A helical surface that mixes alanines with glutamates and lysines poses an awkward chemical problem: the alanines offer little to grip, and the flexible charged side chains are already well served by water. The site on SmbP, a metal-binding protein from Gammaproteobacteria, presented this problem to a 64-residue minibinder. All structures and outcomes described here came from computation rather than experiment.

Target sequence: MKMKKISTVASSAILALMISGNVFAAENAEGVKEHMGLTLEKTKEAQAAAAAGNKEECVKSIKAAKQHYKEVTGDAAGKPLQDAVKVLKVGQEECEKGDTQKAASTLTEVVSAIDKINAAVK

Starting binder sequence: DELAELALKIVRETAKKQGKKLPFQEIRIIIRIIRKAVKKEGPTGKEAENFITRIASRIIRAFG

In silico complex, binder last:
């Protein structure tokens, strides 16, 4: 659409309609963004707890992350999230066994994967 | 509180020594974890500073 029609008054009305449609999608997308953001935060907490040698806090933080990633739907719930969750479960097992330095390394992979998912959702 | 302020000082110094810039959200997470570790282990005085420094170094290195 190359006309100089411009984005003037009529373009403003079209943008308003698009924004209204985006509001409906944004409510669903906002819920997904919130859950993915909390997944990331709790995974970083687990990473930090594992690095600190605190296996109990590591496991607690991973379980908190689960409460959020299980609510994720839509495009964010695809294979990259599923793969990240598999690695997160490995990190949980490592923390439960007390292998917290290995868990910190494992959880670094998870944080990176979730960061990429969150960047794509935004 | 005094522990949070001490941890913040040490976290900032440690990040600078490692050449890393940490977003505020990551600093909050690190301080929260350090406070929990200090409450669990119970170090006092100079031992607490050394403990916090050791823990901060490990966490900040893991965060990249």
């Amino acid at each position: 659409m190359k006309m100089k029609k411009i984005s003037t008054v009529a373009s403003s009305a079209i943008l308003a309609l698009m924004i209204s449609g985006n509001v409906f999608a944004a409510e669903n997308a906002e819920g997904v963004k919130e859950h993915m953001g909390l997944t990331l935060e709790k995974t970083k907490e687990a990473q930090a707890a594992a690095a600190a040698g605190n296996k109990e806090e590591c496991v607690k933080s991973i379980k908190a992350a689960k409460q959020h990633y299980k609510e994720v739907t839509g495009d964010a719930a695809g294979k990259p999230l599923q793969d990240a969750v598999k690695v997160l479960k490995v990190g949980q097992e490592e923390c439960e066994k007390g292998d917290t330095q290995k868990a910190a390394s494992t959880l670094t992979e998870v944080v990176s994967a979730i960061d990429k998912i969150n960047a794509a959702v935004k | 509180d005094e522990l949070a302020e001490l941890a913040l000082k040490i976290v900032r110094e440690t990040a600078k020594k490692q050449g890393k810039k940490l977003p505020f959200q990551e600093i909050r997470i690190i301080i929260r974890i350090i406070r929990k570790a200090v409450k669990k282990e119970g170090p006092t005085g100079k031992e607490a500073e050394n403990f916090i420094t050791r823990i901060a170094s490990r966490i900040i290195r893991a965060f990249g």

In the starting model, the binder's Ile33 (helix 2), Ile55, Arg58 and Ile59 (helix 3) and Phe63 (terminal loop) covered a patch formed by target Ala48, Ala49, Ala51 and Ala52. Charged side chains on helix 2 made salt bridges around it. Each variant was made from, and compared with, the best design so far, called the parent.

R32K, in helix 2, ranked higher than the starting design and became the parent. Arg32 had formed salt bridges with target Glu41 and Glu45. Lysine kept the Glu45 bridge and lay against that side chain, though close to the positive charge of target Lys42. A closer fit to Glu45 may have outweighed these electrostatic costs.

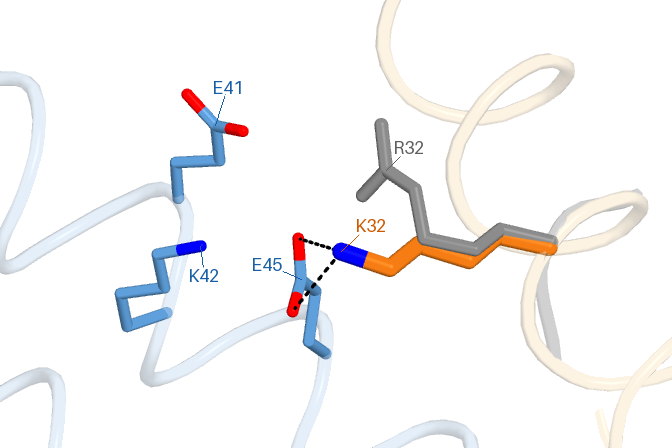
R32K is shown with the old side chain in gray, the new one in orange, and target Glu41, Lys42 and Glu45 in blue. These views use one predicted model apiece and draw its polar contacts as dashes; the text goes by what most predictions agree on, which may be fewer bonds.

I31T scored far below the parent and was dropped. Neither side chain at this helix 2 position touched the target consistently. Elsewhere, binder Lys32 stopped lying against target Glu45, while binder Ile59 reached target Ala51. A smaller, polar residue may have disturbed the binder's own packing and shifted the interface indirectly.

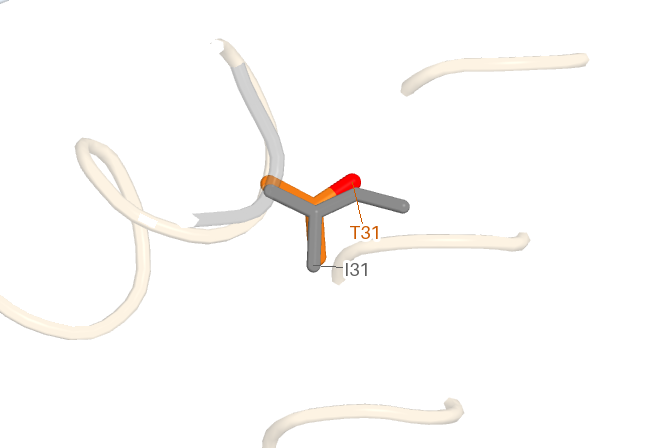
I31T is shown with no target residue near enough to draw.

F63I, in the terminal loop, was predicted to weaken binding greatly and was discarded. The phenyl ring had rested on target Gln47 and Ala48, whereas isoleucine reached only Gln47. Added contact between binder Glu26 and target Lys44 did not compensate, suggesting that position 63 needed more than hydrophobicity.

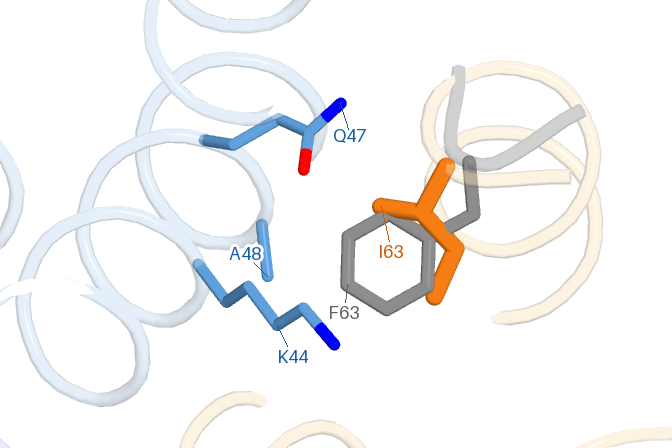
F63I appears beside target Lys44, Gln47 and Ala48.

The helix 2 variant I29N ranked far lower and was set aside. Ile29 had leaned against target Lys44 and Glu45, whose charged tips sit on hydrocarbon stems. Polar asparagine probably suited those stems poorly, but the variant could not be placed reliably, so its contacts were unknown.

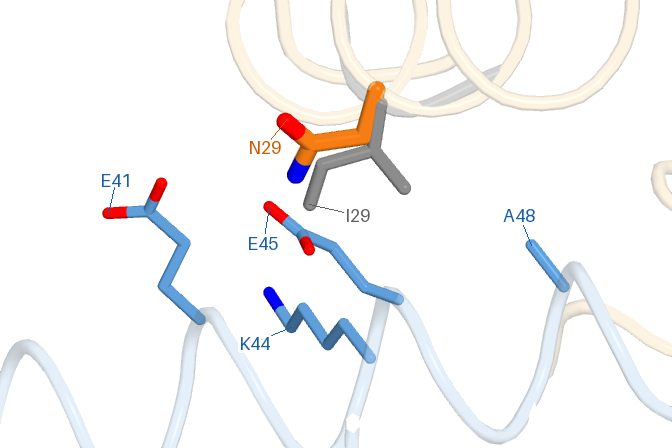
I29N is overlaid on the parent's pose, with target Glu41, Lys44, Glu45 and Ala48.

With E26Y, in helix 2, the design was predicted to bind much worse, and the parent stayed. Glu26 had formed a salt bridge with target Lys44, which neutral tyrosine could not reproduce. Losing the charge was a plausible cause, although the variant's modelled arrangement was uncertain.

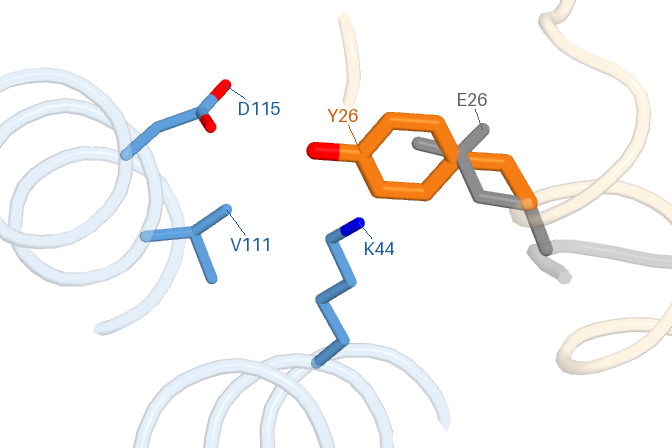
E26Y is drawn with target Lys44, Val111 and Asp115.

K40E, further along helix 2, scored below the parent and was not kept. The lysine's salt bridge to target Glu56 gave way to a hydrogen bond from glutamate to target Asn54. That was probably a poor exchange, especially as it put a negative charge near an acidic stretch of the target.

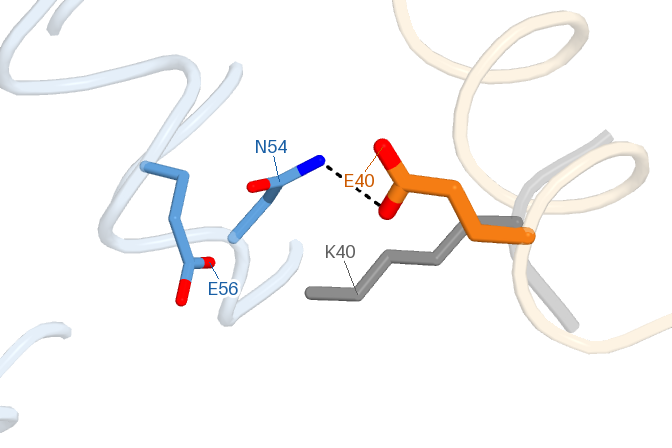
K40E appears with target Asn54 and Glu56.

E26F was predicted to impair binding severely and was rejected. Like tyrosine, phenylalanine removed the charge that had paired with target Lys44, and it yielded no trustworthy placement. Together, these variants suggested that an aromatic ring could not stand in for the acid.

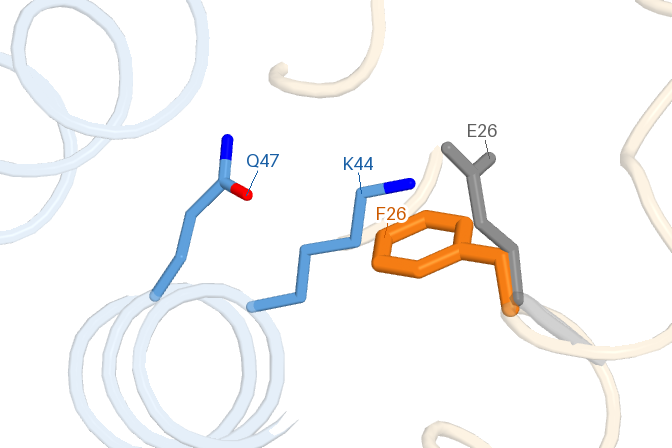
E26F is superimposed on the parent's pose, beside target Lys44 and Gln47.

E26D scored above the parent and was carried forward with R32K. Aspartate preserved the salt bridge to target Lys44 on a side chain one methylene shorter, and binder Phe63 now touched that lysine too. The shorter acid may have held Lys44 where the ring could reach it.

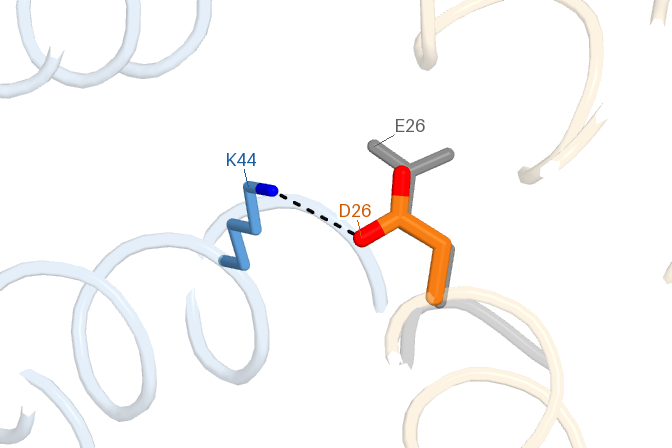
E26D is shown with target Lys44.

I33V, in helix 2, left the ranking essentially unchanged and was not adopted. Ile33 had contacted target Glu45, Ala48 and Ala49, and the smaller valine retained only the alanines. Covering them thus appeared to matter more than reaching Glu45.

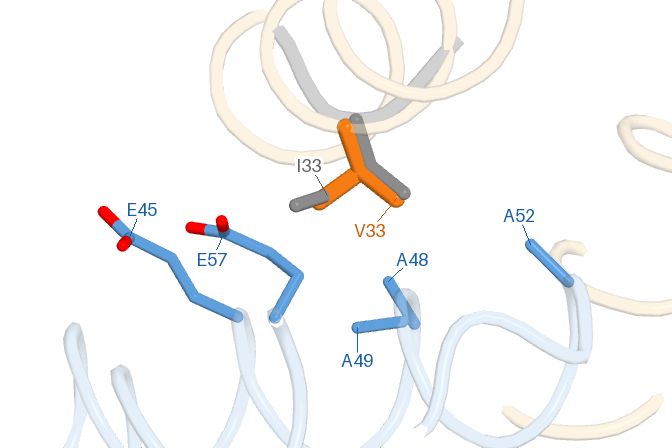
I33V is drawn among target Glu45, Ala48, Ala49, Ala52 and Glu57.

In helix 3, R58Y ranked far lower and was dropped. Arg58 had lain against target Ala51, but the tyrosine variant gave no dependable picture of the interface. A rigid, neutral ring may have been unable to mimic the long, flexible arginine.

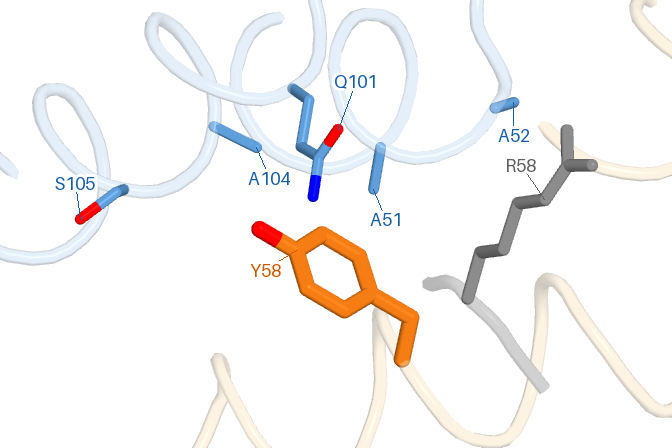
R58Y appears with target Ala51, Ala52, Gln101, Ala104 and Ser105.

The F63H variant was predicted to bind worse, so phenylalanine remained. In this parent Phe63 spanned target Lys44, Gln47 and Ala48, while histidine only grazed Gln47. Its smaller, more polar ring probably covered the nonpolar surface less well.

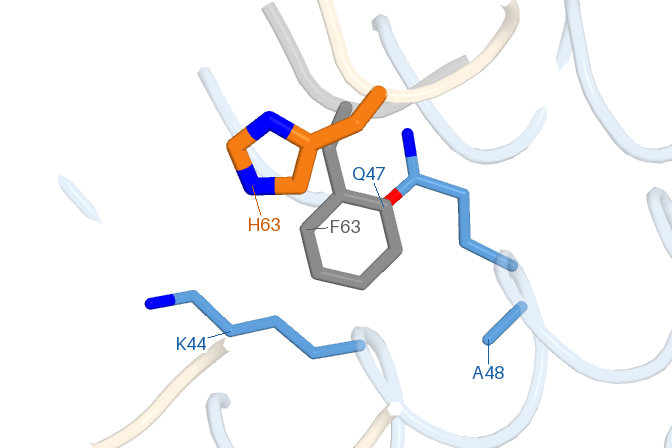
F63H is shown beside target Lys44, Gln47 and Ala48.

A62V, at the end of helix 3, was predicted to strengthen binding and joined R32K and E26D in the parent. The backbone of Ala62 had hydrogen-bonded to target Gln47 and Thr108. Valine lost the Thr108 bond but kept the one to Gln47 and also nestled against that residue. Its extra methyl groups likely supplied contact that alanine was too small to make.

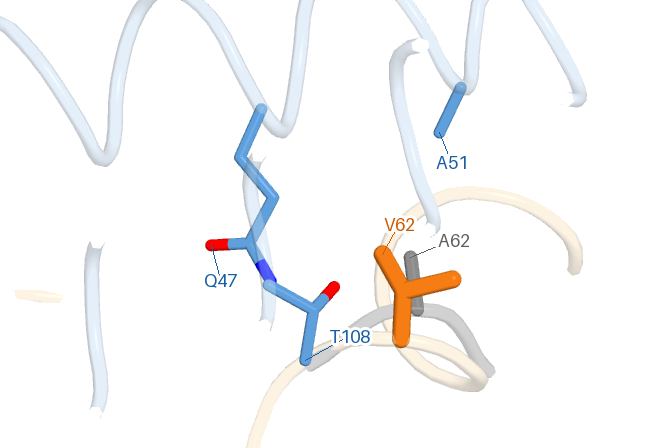
A62V is drawn with target Gln47, Ala51 and Thr108.

K17R scored about level with the parent and was not retained. Neither residue at this helix 1 position made lasting contact with the target, and the edit preserved the charge, consistent with a neutral result.

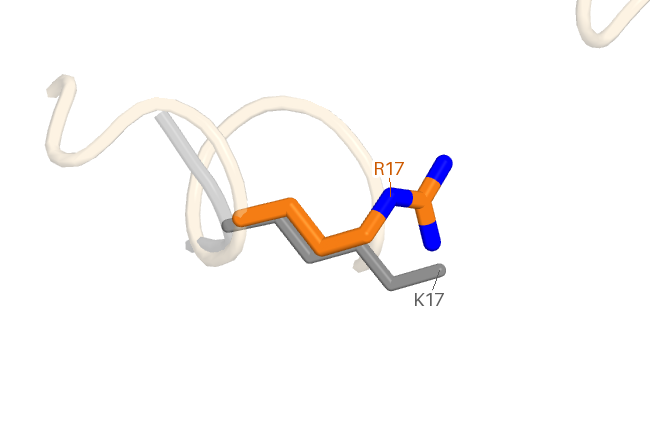
K17R is shown without target residues, none being close enough.

S57D made no appreciable difference to predicted binding, and serine stayed. Although position 57 adjoined the binder's Arg58 in helix 3, neither serine nor aspartate engaged the target steadily, which may be why the added charge was tolerated.

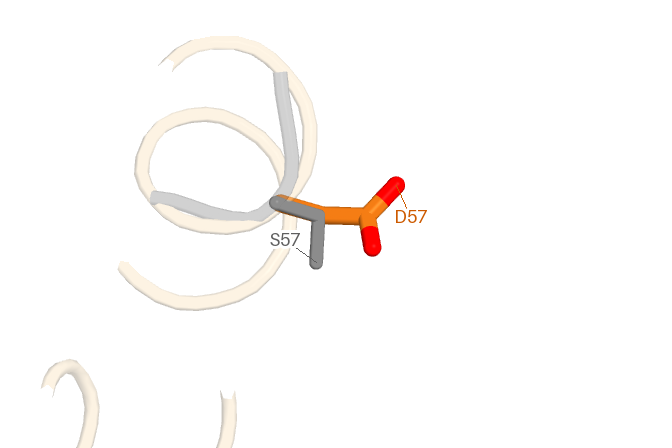
S57D appears with no target residue within drawing range.

F63N scored far below the parent and was discarded. Where the phenyl ring had covered target Lys44, Gln47 and Ala48, small, polar asparagine scarcely reached Gln47. Of the replacements at this position, aromatic histidine cost least, hinting that a broad, flat side chain mattered, although isoleucine was compared with an earlier parent.

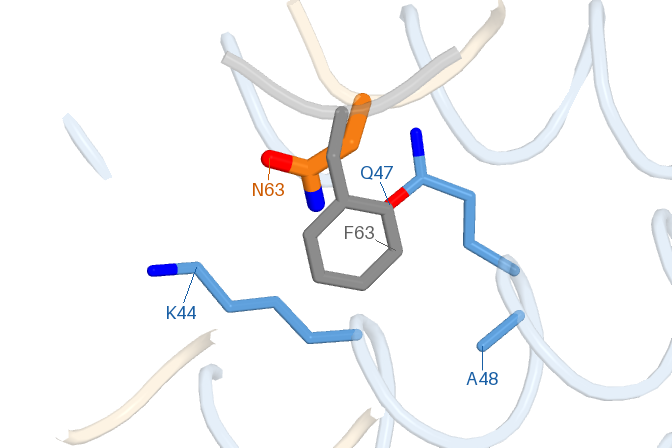
F63N is drawn beside target Lys44, Gln47 and Ala48.

A37N, in helix 2, ranked about even with the parent and was left out. Ala37 had made no persistent target contact, whereas asparagine touched and hydrogen-bonded to Asn54 in a target loop. An exposed hydrogen bond often merely replaces bonds to water, which could explain the lack of gain.

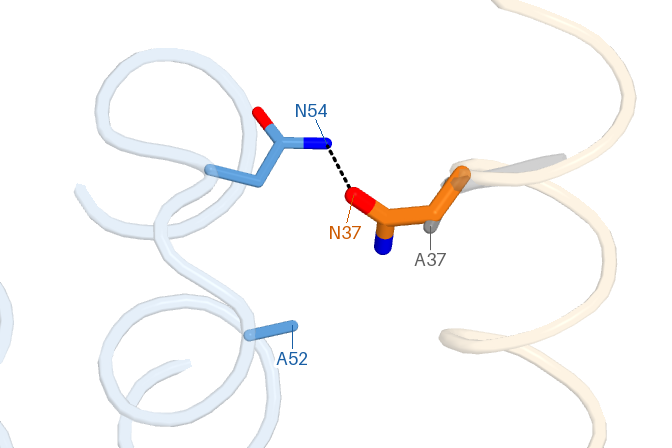
A37N appears with target Ala52 and Asn54.

I59L, in helix 3, was predicted to weaken binding sharply and was rejected. Leucine kept the isoleucine's contact with target Ala48 and added Ala51. Along helix 2, however, binder Asp26, Ile29 and Ile33 lost close packing against target Lys44, Glu41 and Glu45, respectively. Moving the side chain's branch point may have tilted the binder, trading a local gain for wider losses.

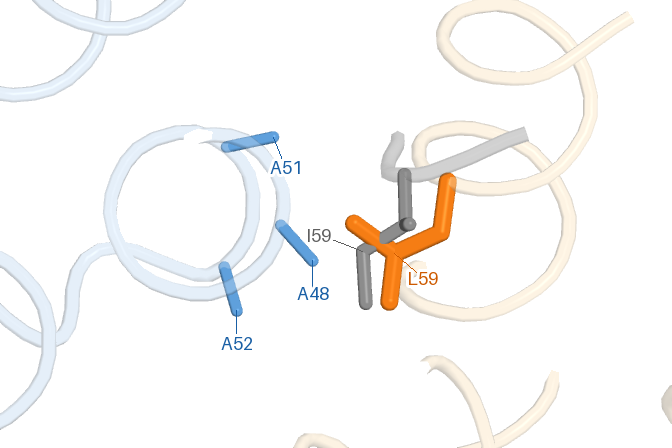
I59L is shown with target Ala48, Ala51 and Ala52.

The best design overall combined E26D, R32K and A62V. It ranked far higher than the starting binder, and its interface was predicted with confidence.

Final binder sequence: DELAELALKIVRETAKKQGKKLPFQDIRIIIKIIRKAVKKEGPTGKEAENFITRIASRIIRVFG

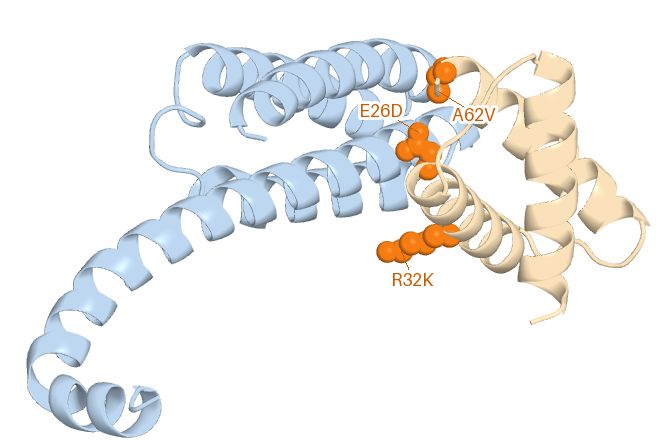
The final complex is shown with the target in pale blue, the binder in pale orange, and the side chains changed by E26D, R32K and A62V as orange spheres.

The predictions favored a closely fitted nonpolar center. Binder Ile33, Ile55, Ile59 and Arg58 covered the target's alanines, with Arg58 also hydrogen-bonding to the backbone of target Ala51, while binder Ile29 lay along target Glu41, Lys44 and Glu45. Near the binder's C-terminus, the preferred residues were valine at 62, against target Gln47, and phenylalanine at 63, across target Lys44, Gln47 and Ala48. Position 33 tolerated valine, but position 59 strongly preferred isoleucine to leucine.

Around that center, the predictions favored complementary charges: a short acid at binder position 26 for target Lys44, and lysines at 32 and 40 for target Glu45 and Glu56. Binder Lys36 paired with target Glu57, though, like Ile55, it was never varied. The binder changes to avoid were aromatic rings at 26, tyrosine at 58, charge reversal at 40, smaller or more polar residues at 63, and polar replacements for Ile29 or Ile31, even though Ile31 lay outside the interface.